# Minibinder design against a Bacteroidota DUF4304 domain-containing protein

Target sequence: MKEKFNNIINGTVKPLLKSNGFSKKGLDFLKKKDDLIFIINFQKSRGNSFDESKFYINCGIHSTIIDQIIGRKKTLDPKEYECHFRSRISTIIQSETDRYSIVEETDLEISAENISSDLKAVINLFDSIKNTNDLTDLMIAKNGLNNYEELFEFLLLTDNWKELKRYIQKLFSTFGQEQRWTIFQNRLSNILLKHNRRETISDLLK

Starting binder: MEELKLTPEEEEFLKSLFRKGLKKRGIDVKIKSIKITKDTVYAIDDSGKHYETKVEDFSEDIPFDDINFVLALLKN

Here is the predicted structure of the unmutated complex.
Amino acid sequence: MKEKFNNIINGTVKPLLKSNGFSKKGLDFLKKKDDLIFIINFQKSRGNSFDESKFYINCGIHSTIIDQIIGRKKTLDPKEYECHFRSRISTIIQSETDRYSIVEETDLEISAENISSDLKAVINLFDSIKNTNDLTDLMIAKNGLNNYEELFEFLLLTDNWKELKRYIQKLFSTFGQEQRWTIFQNRLSNILLKHNRRETISDLLK
Amino acid sequence: MEELKLTPEEEEFLKSLFRKGLKKRGIDVKIKSIKITKDTVYAIDDSGKHYETKVEDFSEDIPFDDINFVLALLKN
Repeated sequence: MKEKFNNIINGTVKPLLKSNGFSKKGLDFLKKKDDLIFIINFQKSRGNSFDESKFYINCGIHSTIIDQIIGRKKTLDPKEYECHFRSRISTIIQSETDRYSIVEETDLEISAENISSDLKAVINLFDSIKNTNDLTDLMIAKNGLNNYEELFEFLLLTDNWKELKRYIQKLFSTFGQEQRWTIFQNRLSNILLKHNRRETISDLLK
Repeated sequence: MEELKLTPEEEEFLKSLFRKGLKKRGIDVKIKSIKITKDTVYAIDDSGKHYETKVEDFSEDIPFDDINFVLALLKN
């Protein structure tokens, strides 16, 4: 099944993504636009075998402006897992399955068309993100755990107090009853302390 | 590889995730201690058995949102 996977990558994925401004580095496809870096990553599953090719498609968006504002090293060539926004393609297209599978019985033409359609949905999302503010809006809306500290710090340092409070309230509504909430409170409280803020996380939740 | 310094709360959360991952593979054990580097997880269960797995392999055994939280820990 490795040959069938490679045929889809080289025959369908690469031409589609190249025509949309992506360049290939192994199984990573990267597009840079101003301060934004867009990544589509094909992650081979541990469940691969001679008889079955299994893989995930991971999507990422990174901003060098976020790095600059929060005082982190600028990354011009991030890995997908280093991106500020990070998502499985299945979440973007609202699919119930996270993983793609290619077996001997797989119709490659149908499979390639399905993957192409899924990737076009990702490309449409990426095209809607024009700047770092669009990226932070996406990050707040998705309320994921990827880079919750970086987003919190960015909103704090850019004086976006309304969005900062909204963001911490969304985090609390999702995770506030979990044992790991203490971890969130400690990490975010350290950011407030780092910037000489007197507010507590509890103050921001009021 | 440099070991990430974990708070007690972070360590307990990581132990619970590693146990979930092992349980998905049919191994139901309690984790006595755990360490994580940029690319590797090391664990010892209550019977003293050692486990060593790459973060990328570990990430397939647990939910994606939980992996995102682990990745956030690794950034420090």

All structures and binding effects described here were computed, and none was measured.

## 1. Position 60

The change p.Glu60Val was predicted to destabilize the complex. In binder helix 2, glutamate had hydrogen-bonded to target Ser45 and the Arg46 backbone while resting against Tyr56. Valine, short and nonpolar, kept only contact with Arg46, which probably explains the loss. The starting design remained the current lead.

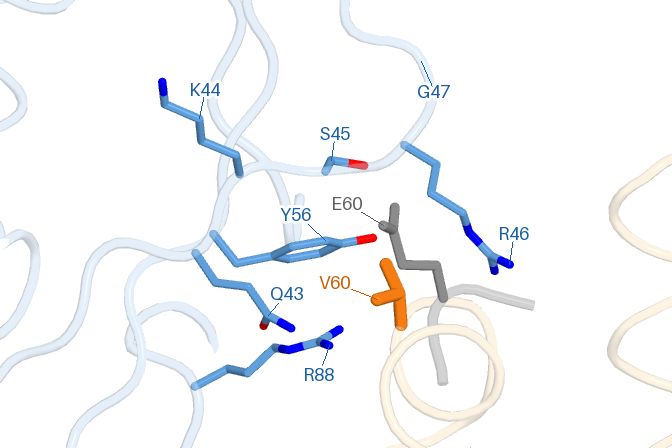
p.Glu60Val near target Ser45, Arg46 and Tyr56, with the old side chain gray, the new one orange and target residues blue. The close-ups each come from a single predicted structure, whose polar contacts are dashed; the text follows the consensus of the predictions, so the two can differ.

## 2. Position 57

With p.Asp57Glu, predicted binding was essentially unchanged, and the current lead stayed. The helix 2 aspartate had lain against target Arg46 and made a backbone hydrogen bond to it. The longer glutamate only grazed Arg46, suggesting that this contact was dispensable.

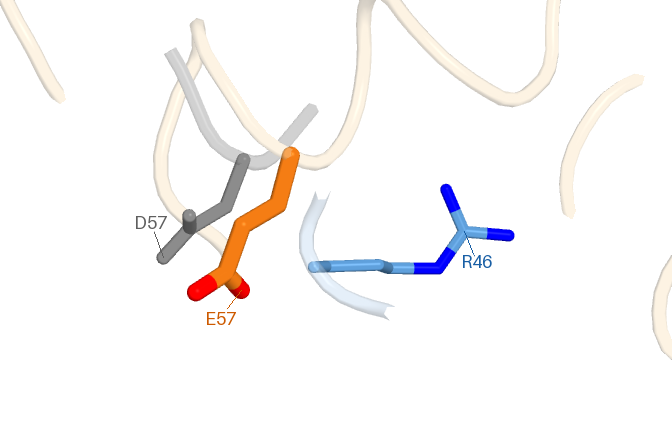
p.Asp57Glu beside target Arg46.

## 3. Positions 68 and 73

Combining p.Asn68Val and p.Leu73Val in helix 3 brought a large predicted loss, and the mutant could not be placed reliably. Binder Asn68 had hydrogen-bonded to target Arg86 and touched Leu145 and Asn146, whereas binder Leu73 had only brushed target Arg187. Valine lacks the bonding amide and favors helices poorly, but neither change was isolated. Both were dropped.

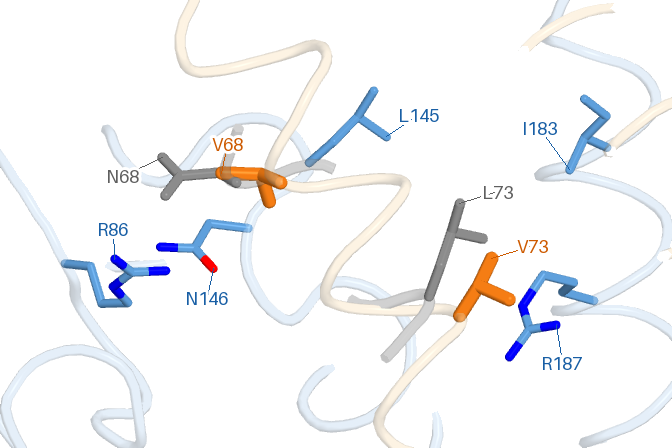
p.Asn68Val and p.Leu73Val with target Arg86, Leu145, Asn146 and Arg187.

## 4. Positions 10 and 61

The mutant carrying p.Glu10Asp and p.Asp61Ala was far less likely to bind, by the model, and was discarded. Binder Glu10, in helix 1, had formed a salt bridge with target Arg187, and binder Asp61, in helix 2, with target Arg46. No dependable complex emerged. Shortening one acid and removing the other may have undone both pairings.

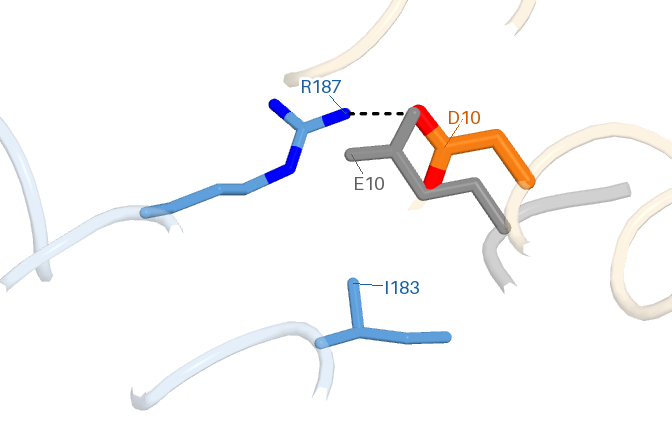
p.Glu10Asp near target Ile183 and Arg187.

## 5. Positions 13 and 60

Together, p.Phe13Trp and p.Glu60Met left expected affinity about level and were not kept. In helix 1, tryptophan retained phenylalanine's contact with target Arg180 and added Ile183. Methionine still lay along target Ser45 and Arg46, but without glutamate's hydrogen bonds or Tyr56 contact. The larger ring may have offset those losses, or methionine's length may have made it an adequate substitute.

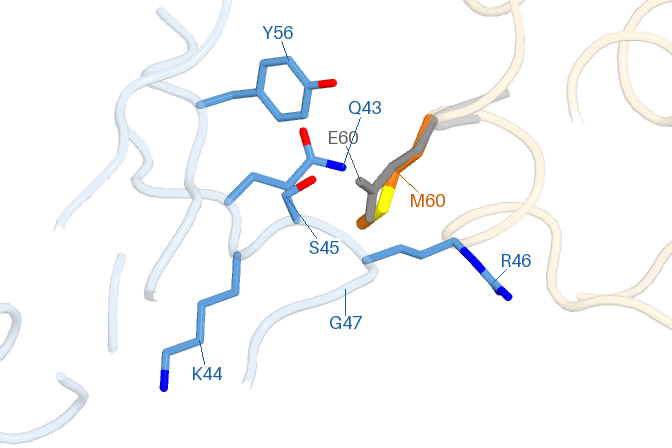
p.Glu60Met near target Ser45, Arg46 and Tyr56.

## 6. Positions 10 and 60

A large predicted loss followed p.Glu10Leu with p.Glu60Trp, so neither was retained. The binding geometry was too uncertain to interpret. Leucine could not reproduce the salt bridge to target Arg187, and tryptophan may have been too bulky beside target Ser45 and Tyr56. Either could have been responsible.

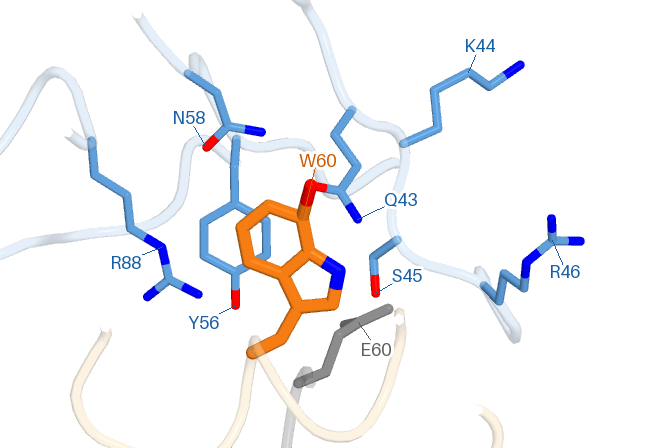
p.Glu60Trp near target Ser45, Arg46 and Tyr56.

## 7. Position 75

The change p.Lys75Arg was expected to enhance affinity, and this mutant became the current lead. At the end of helix 3, lysine had hydrogen-bonded to target Asn147. Arginine kept that bond and added a hydrogen bond to Asn146 and a salt bridge with Glu150. Its broad guanidinium group can engage several partners at once, which plausibly suited this polar patch.

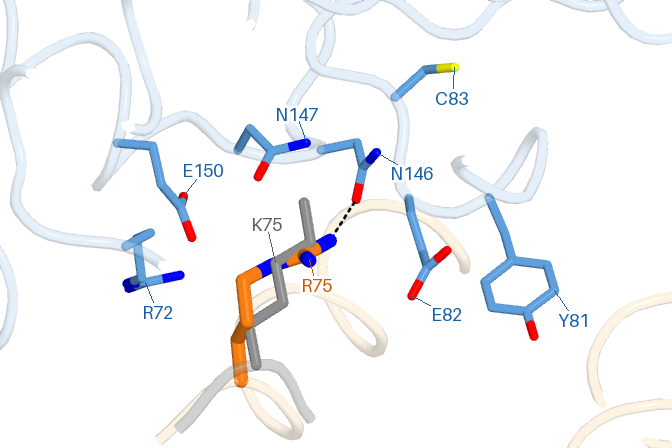
p.Lys75Arg with target Asn146, Asn147 and Glu150.

## 8. Positions 71 and 75

Pairing p.Leu71Ala with p.Arg75Phe was predicted to destabilize the complex severely, and the current lead stood. Phenylalanine leaned on target Tyr81 but gave up arginine's bonds to Asn146, Asn147 and Glu150. Nearby in helix 3, leucine had lightly touched target Tyr81, Arg86 and Asn146, while alanine reached only Arg86. The lost polar bonds seemed the likelier cause, though the changes were not separated.

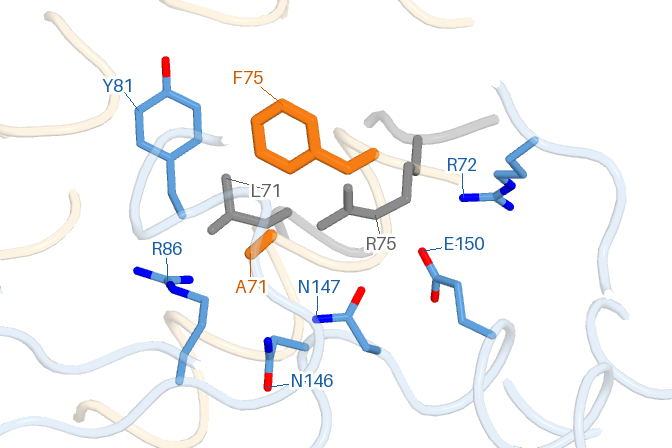
p.Arg75Phe and p.Leu71Ala near target Tyr81, Arg86, Asn147 and Glu150.

## 9. Positions 13 and 57

By the model, p.Phe13Tyr with p.Asp57Glu made binding much less likely, and both were set aside. Tyrosine added a hydrogen bond to target Arg180, and binder residue 57 kept its backbone bond to target Arg46. However, binder Phe69 lost contact with target Arg180, and binder Glu9 with target Thr182. Since p.Asp57Glu had been neutral in the starting design, suspicion fell on tyrosine, whose hydroxyl may have drawn Arg180 away.

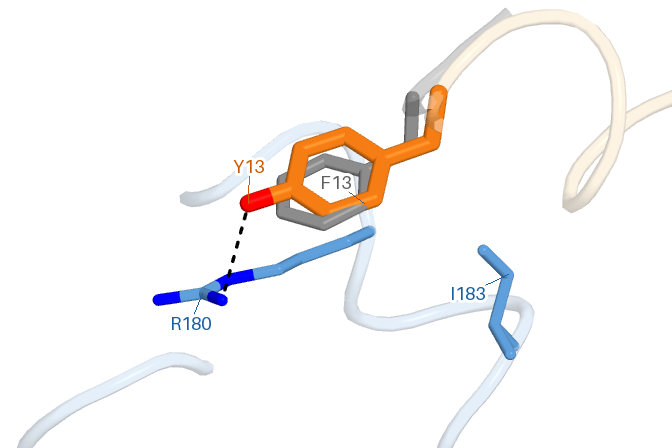
p.Phe13Tyr beside target Arg180 and Ile183.

## 10. Position 72

On its own, p.Ala72Asn produced a large predicted loss and was not adopted. The helix 3 alanine had rested against target Tyr148. Asparagine is larger and more polar, but with no trustworthy placement of the mutant, the contacts offered no explanation.

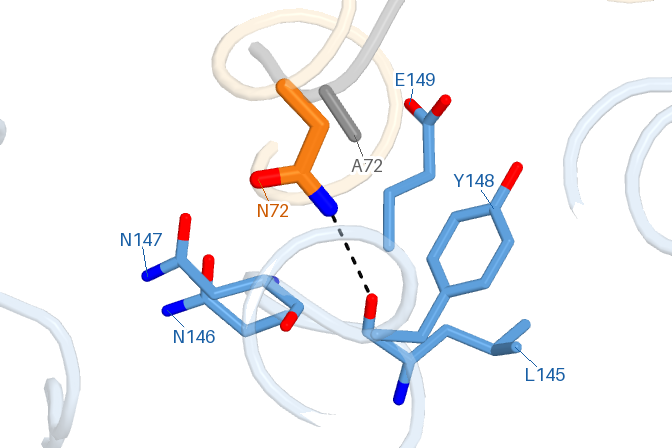
p.Ala72Asn near target Asn146, Tyr148 and Glu149.

## 11. Position 59

The change p.Ser59Phe was expected to reduce affinity, leaving the current lead in place. Neither side chain at this helix 2 position contacted the target consistently, so the effect was presumably indirect. Binder Asn68 traded its hydrogen bond with target Arg86 for one with the Asn147 backbone, and binder Phe69 lost contact with target Leu145.

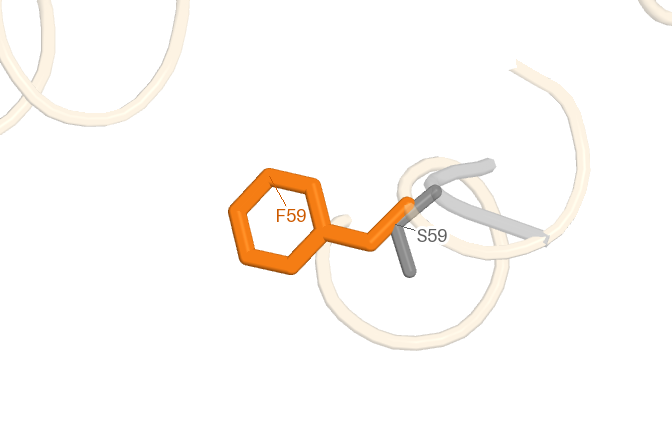
p.Ser59Phe, with no target residue close enough to draw.

## 12. Positions 65 and 68

Introducing p.Asp65Ser and p.Asn68Trp into helix 3 gave a predicted loss, and neither went forward. Serine lost aspartate's faint contact with target Leu145. Tryptophan spread onto target Tyr148, Arg180 and Phe184 but forfeited the hydrogen bond to Arg86. Meanwhile, binder Phe69 lost contact with target Leu145, Tyr148 and Arg180, suggesting that the new ring competed with it for the same surface.

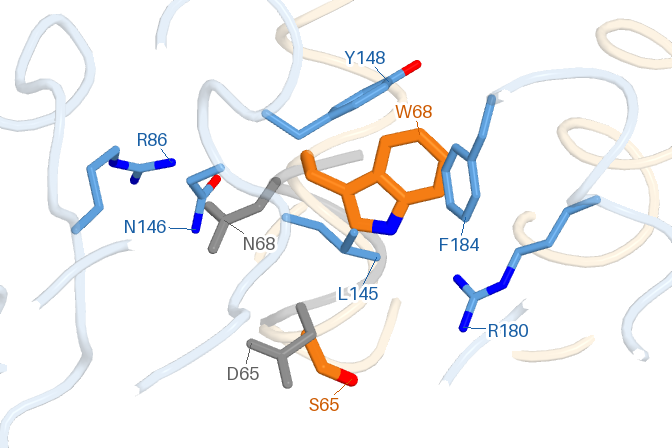
p.Asn68Trp and p.Asp65Ser near target Arg86, Leu145, Tyr148 and Arg180.

## 13. Positions 9 and 57

Expected affinity fell sharply with p.Glu9Lys and p.Asp57Pro, and this mutant, which found no convincing binding position, was dropped. Binder Glu9, in helix 1, had touched target Thr182, and binder Asp57 had made a backbone bond to target Arg46. Lysine reversed a charge near an arginine-bearing target helix, while proline could have distorted binder helix 2. Their contributions could not be distinguished.

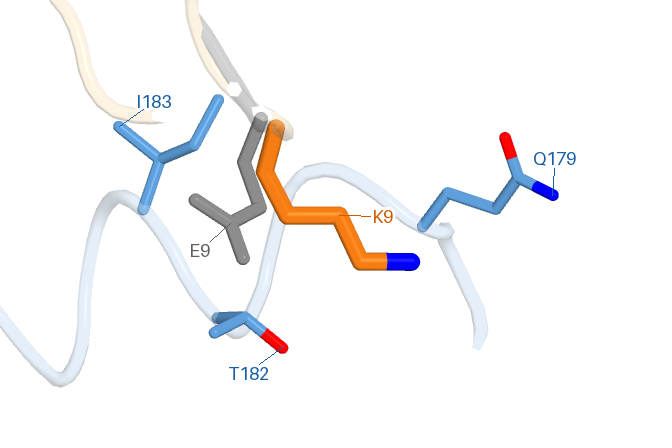
p.Glu9Lys near target Gln179, Thr182 and Ile183.

## 14. Positions 51 and 72

Jointly, p.Tyr51Lys and p.Ala72Asn were predicted to stabilize the complex, giving a new current lead. Asparagine extended alanine's contact with target Tyr148 to Asn146 and Glu149. The binder's terminal Asn76 also gained hydrogen bonds to target Arg72 and Glu150. Because p.Ala72Asn alone had fared so poorly in the same background, the gain apparently depended on p.Tyr51Lys. Yet neither residue at that strand 3 position steadily touched the target, so the contacts did not explain the reversal.

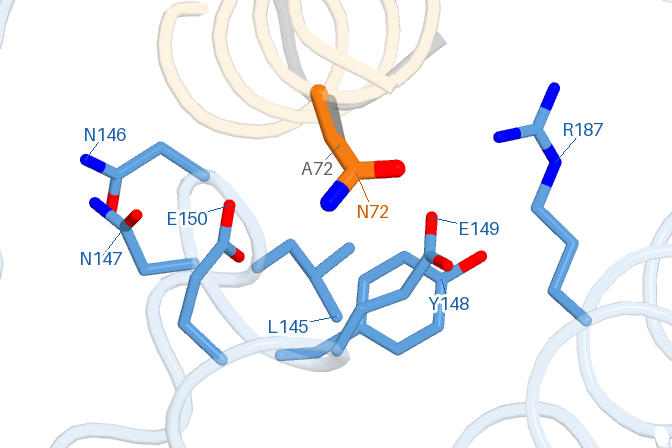
p.Ala72Asn with target Asn146, Tyr148 and Glu149.

## 15. Positions 63 and 64

The mutant with p.Pro63Glu and p.Phe64Trp showed a predicted gain and became the current lead. Binder loop position 63 had no consistent target contact before or after. At the start of helix 3, tryptophan covered target Arg86, Ser87 and Arg88, as phenylalanine had. Binder Asp65 gained contact with target Phe175, while binder Arg75 lost its bond to the target Asn146 backbone. A broader ring against the arginines or a more flexible, acidic loop could each have helped.

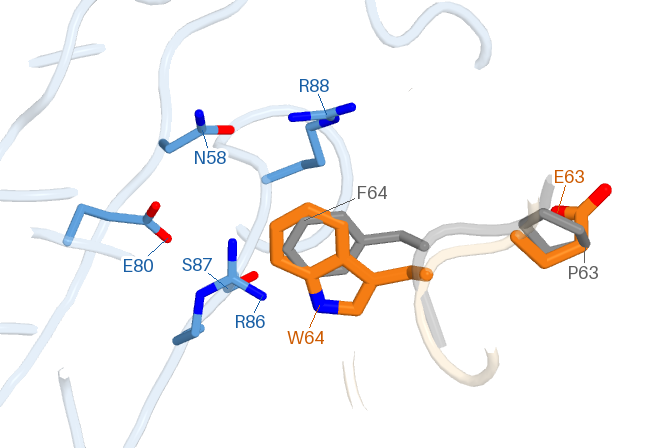
p.Phe64Trp and p.Pro63Glu near target Arg86, Ser87 and Arg88.

## The final design and the target's preferences

The best design was mutant 15, carrying p.Tyr51Lys, p.Pro63Glu, p.Phe64Trp, p.Ala72Asn and p.Lys75Arg. Its interface was modelled with confidence, and it was far more likely to bind than the starting design, by the model.

Final binder: MEELKLTPEEEEFLKSLFRKGLKKRGIDVKIKSIKITKDTVYAIDDSGKHKETKVEDFSEDIEWDDINFVLNLLRN

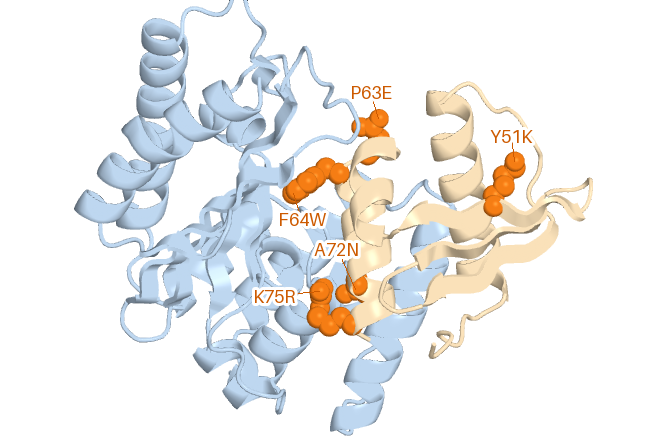
The final complex, with the target pale blue, the binder pale orange and side chains that differ from the start as orange spheres.

The predictions favored a binder that met this target's arginines with acids and aromatic rings. Binder Glu10, Asp61 and Asp66 paired with target Arg187, Arg46 and Arg180, respectively. Binder Trp64 covered target Arg86 to Arg88, while binder Phe13 and Phe69 lay against target Arg180, with Phe69 also reaching Ile183 and Phe184. Position 60 suited a long side chain, with glutamate bonding to target Ser45 and Tyr56.

Along helix 3, the predictions favored polar partners: binder Asn68 for target Arg86, and binder Arg75 for target Asn147 and Glu150. Arg75 was the only single change to give a predicted gain, and Asn72 was favored only alongside Lys51.

The predictions argued against valine at binder position 60 and phenylalanine at 59. Less certainly, because these changes came in pairs, they disfavored weakening the salt bridges, placing tyrosine at 13, or replacing the polar residues at 68 and 75 with hydrophobic ones.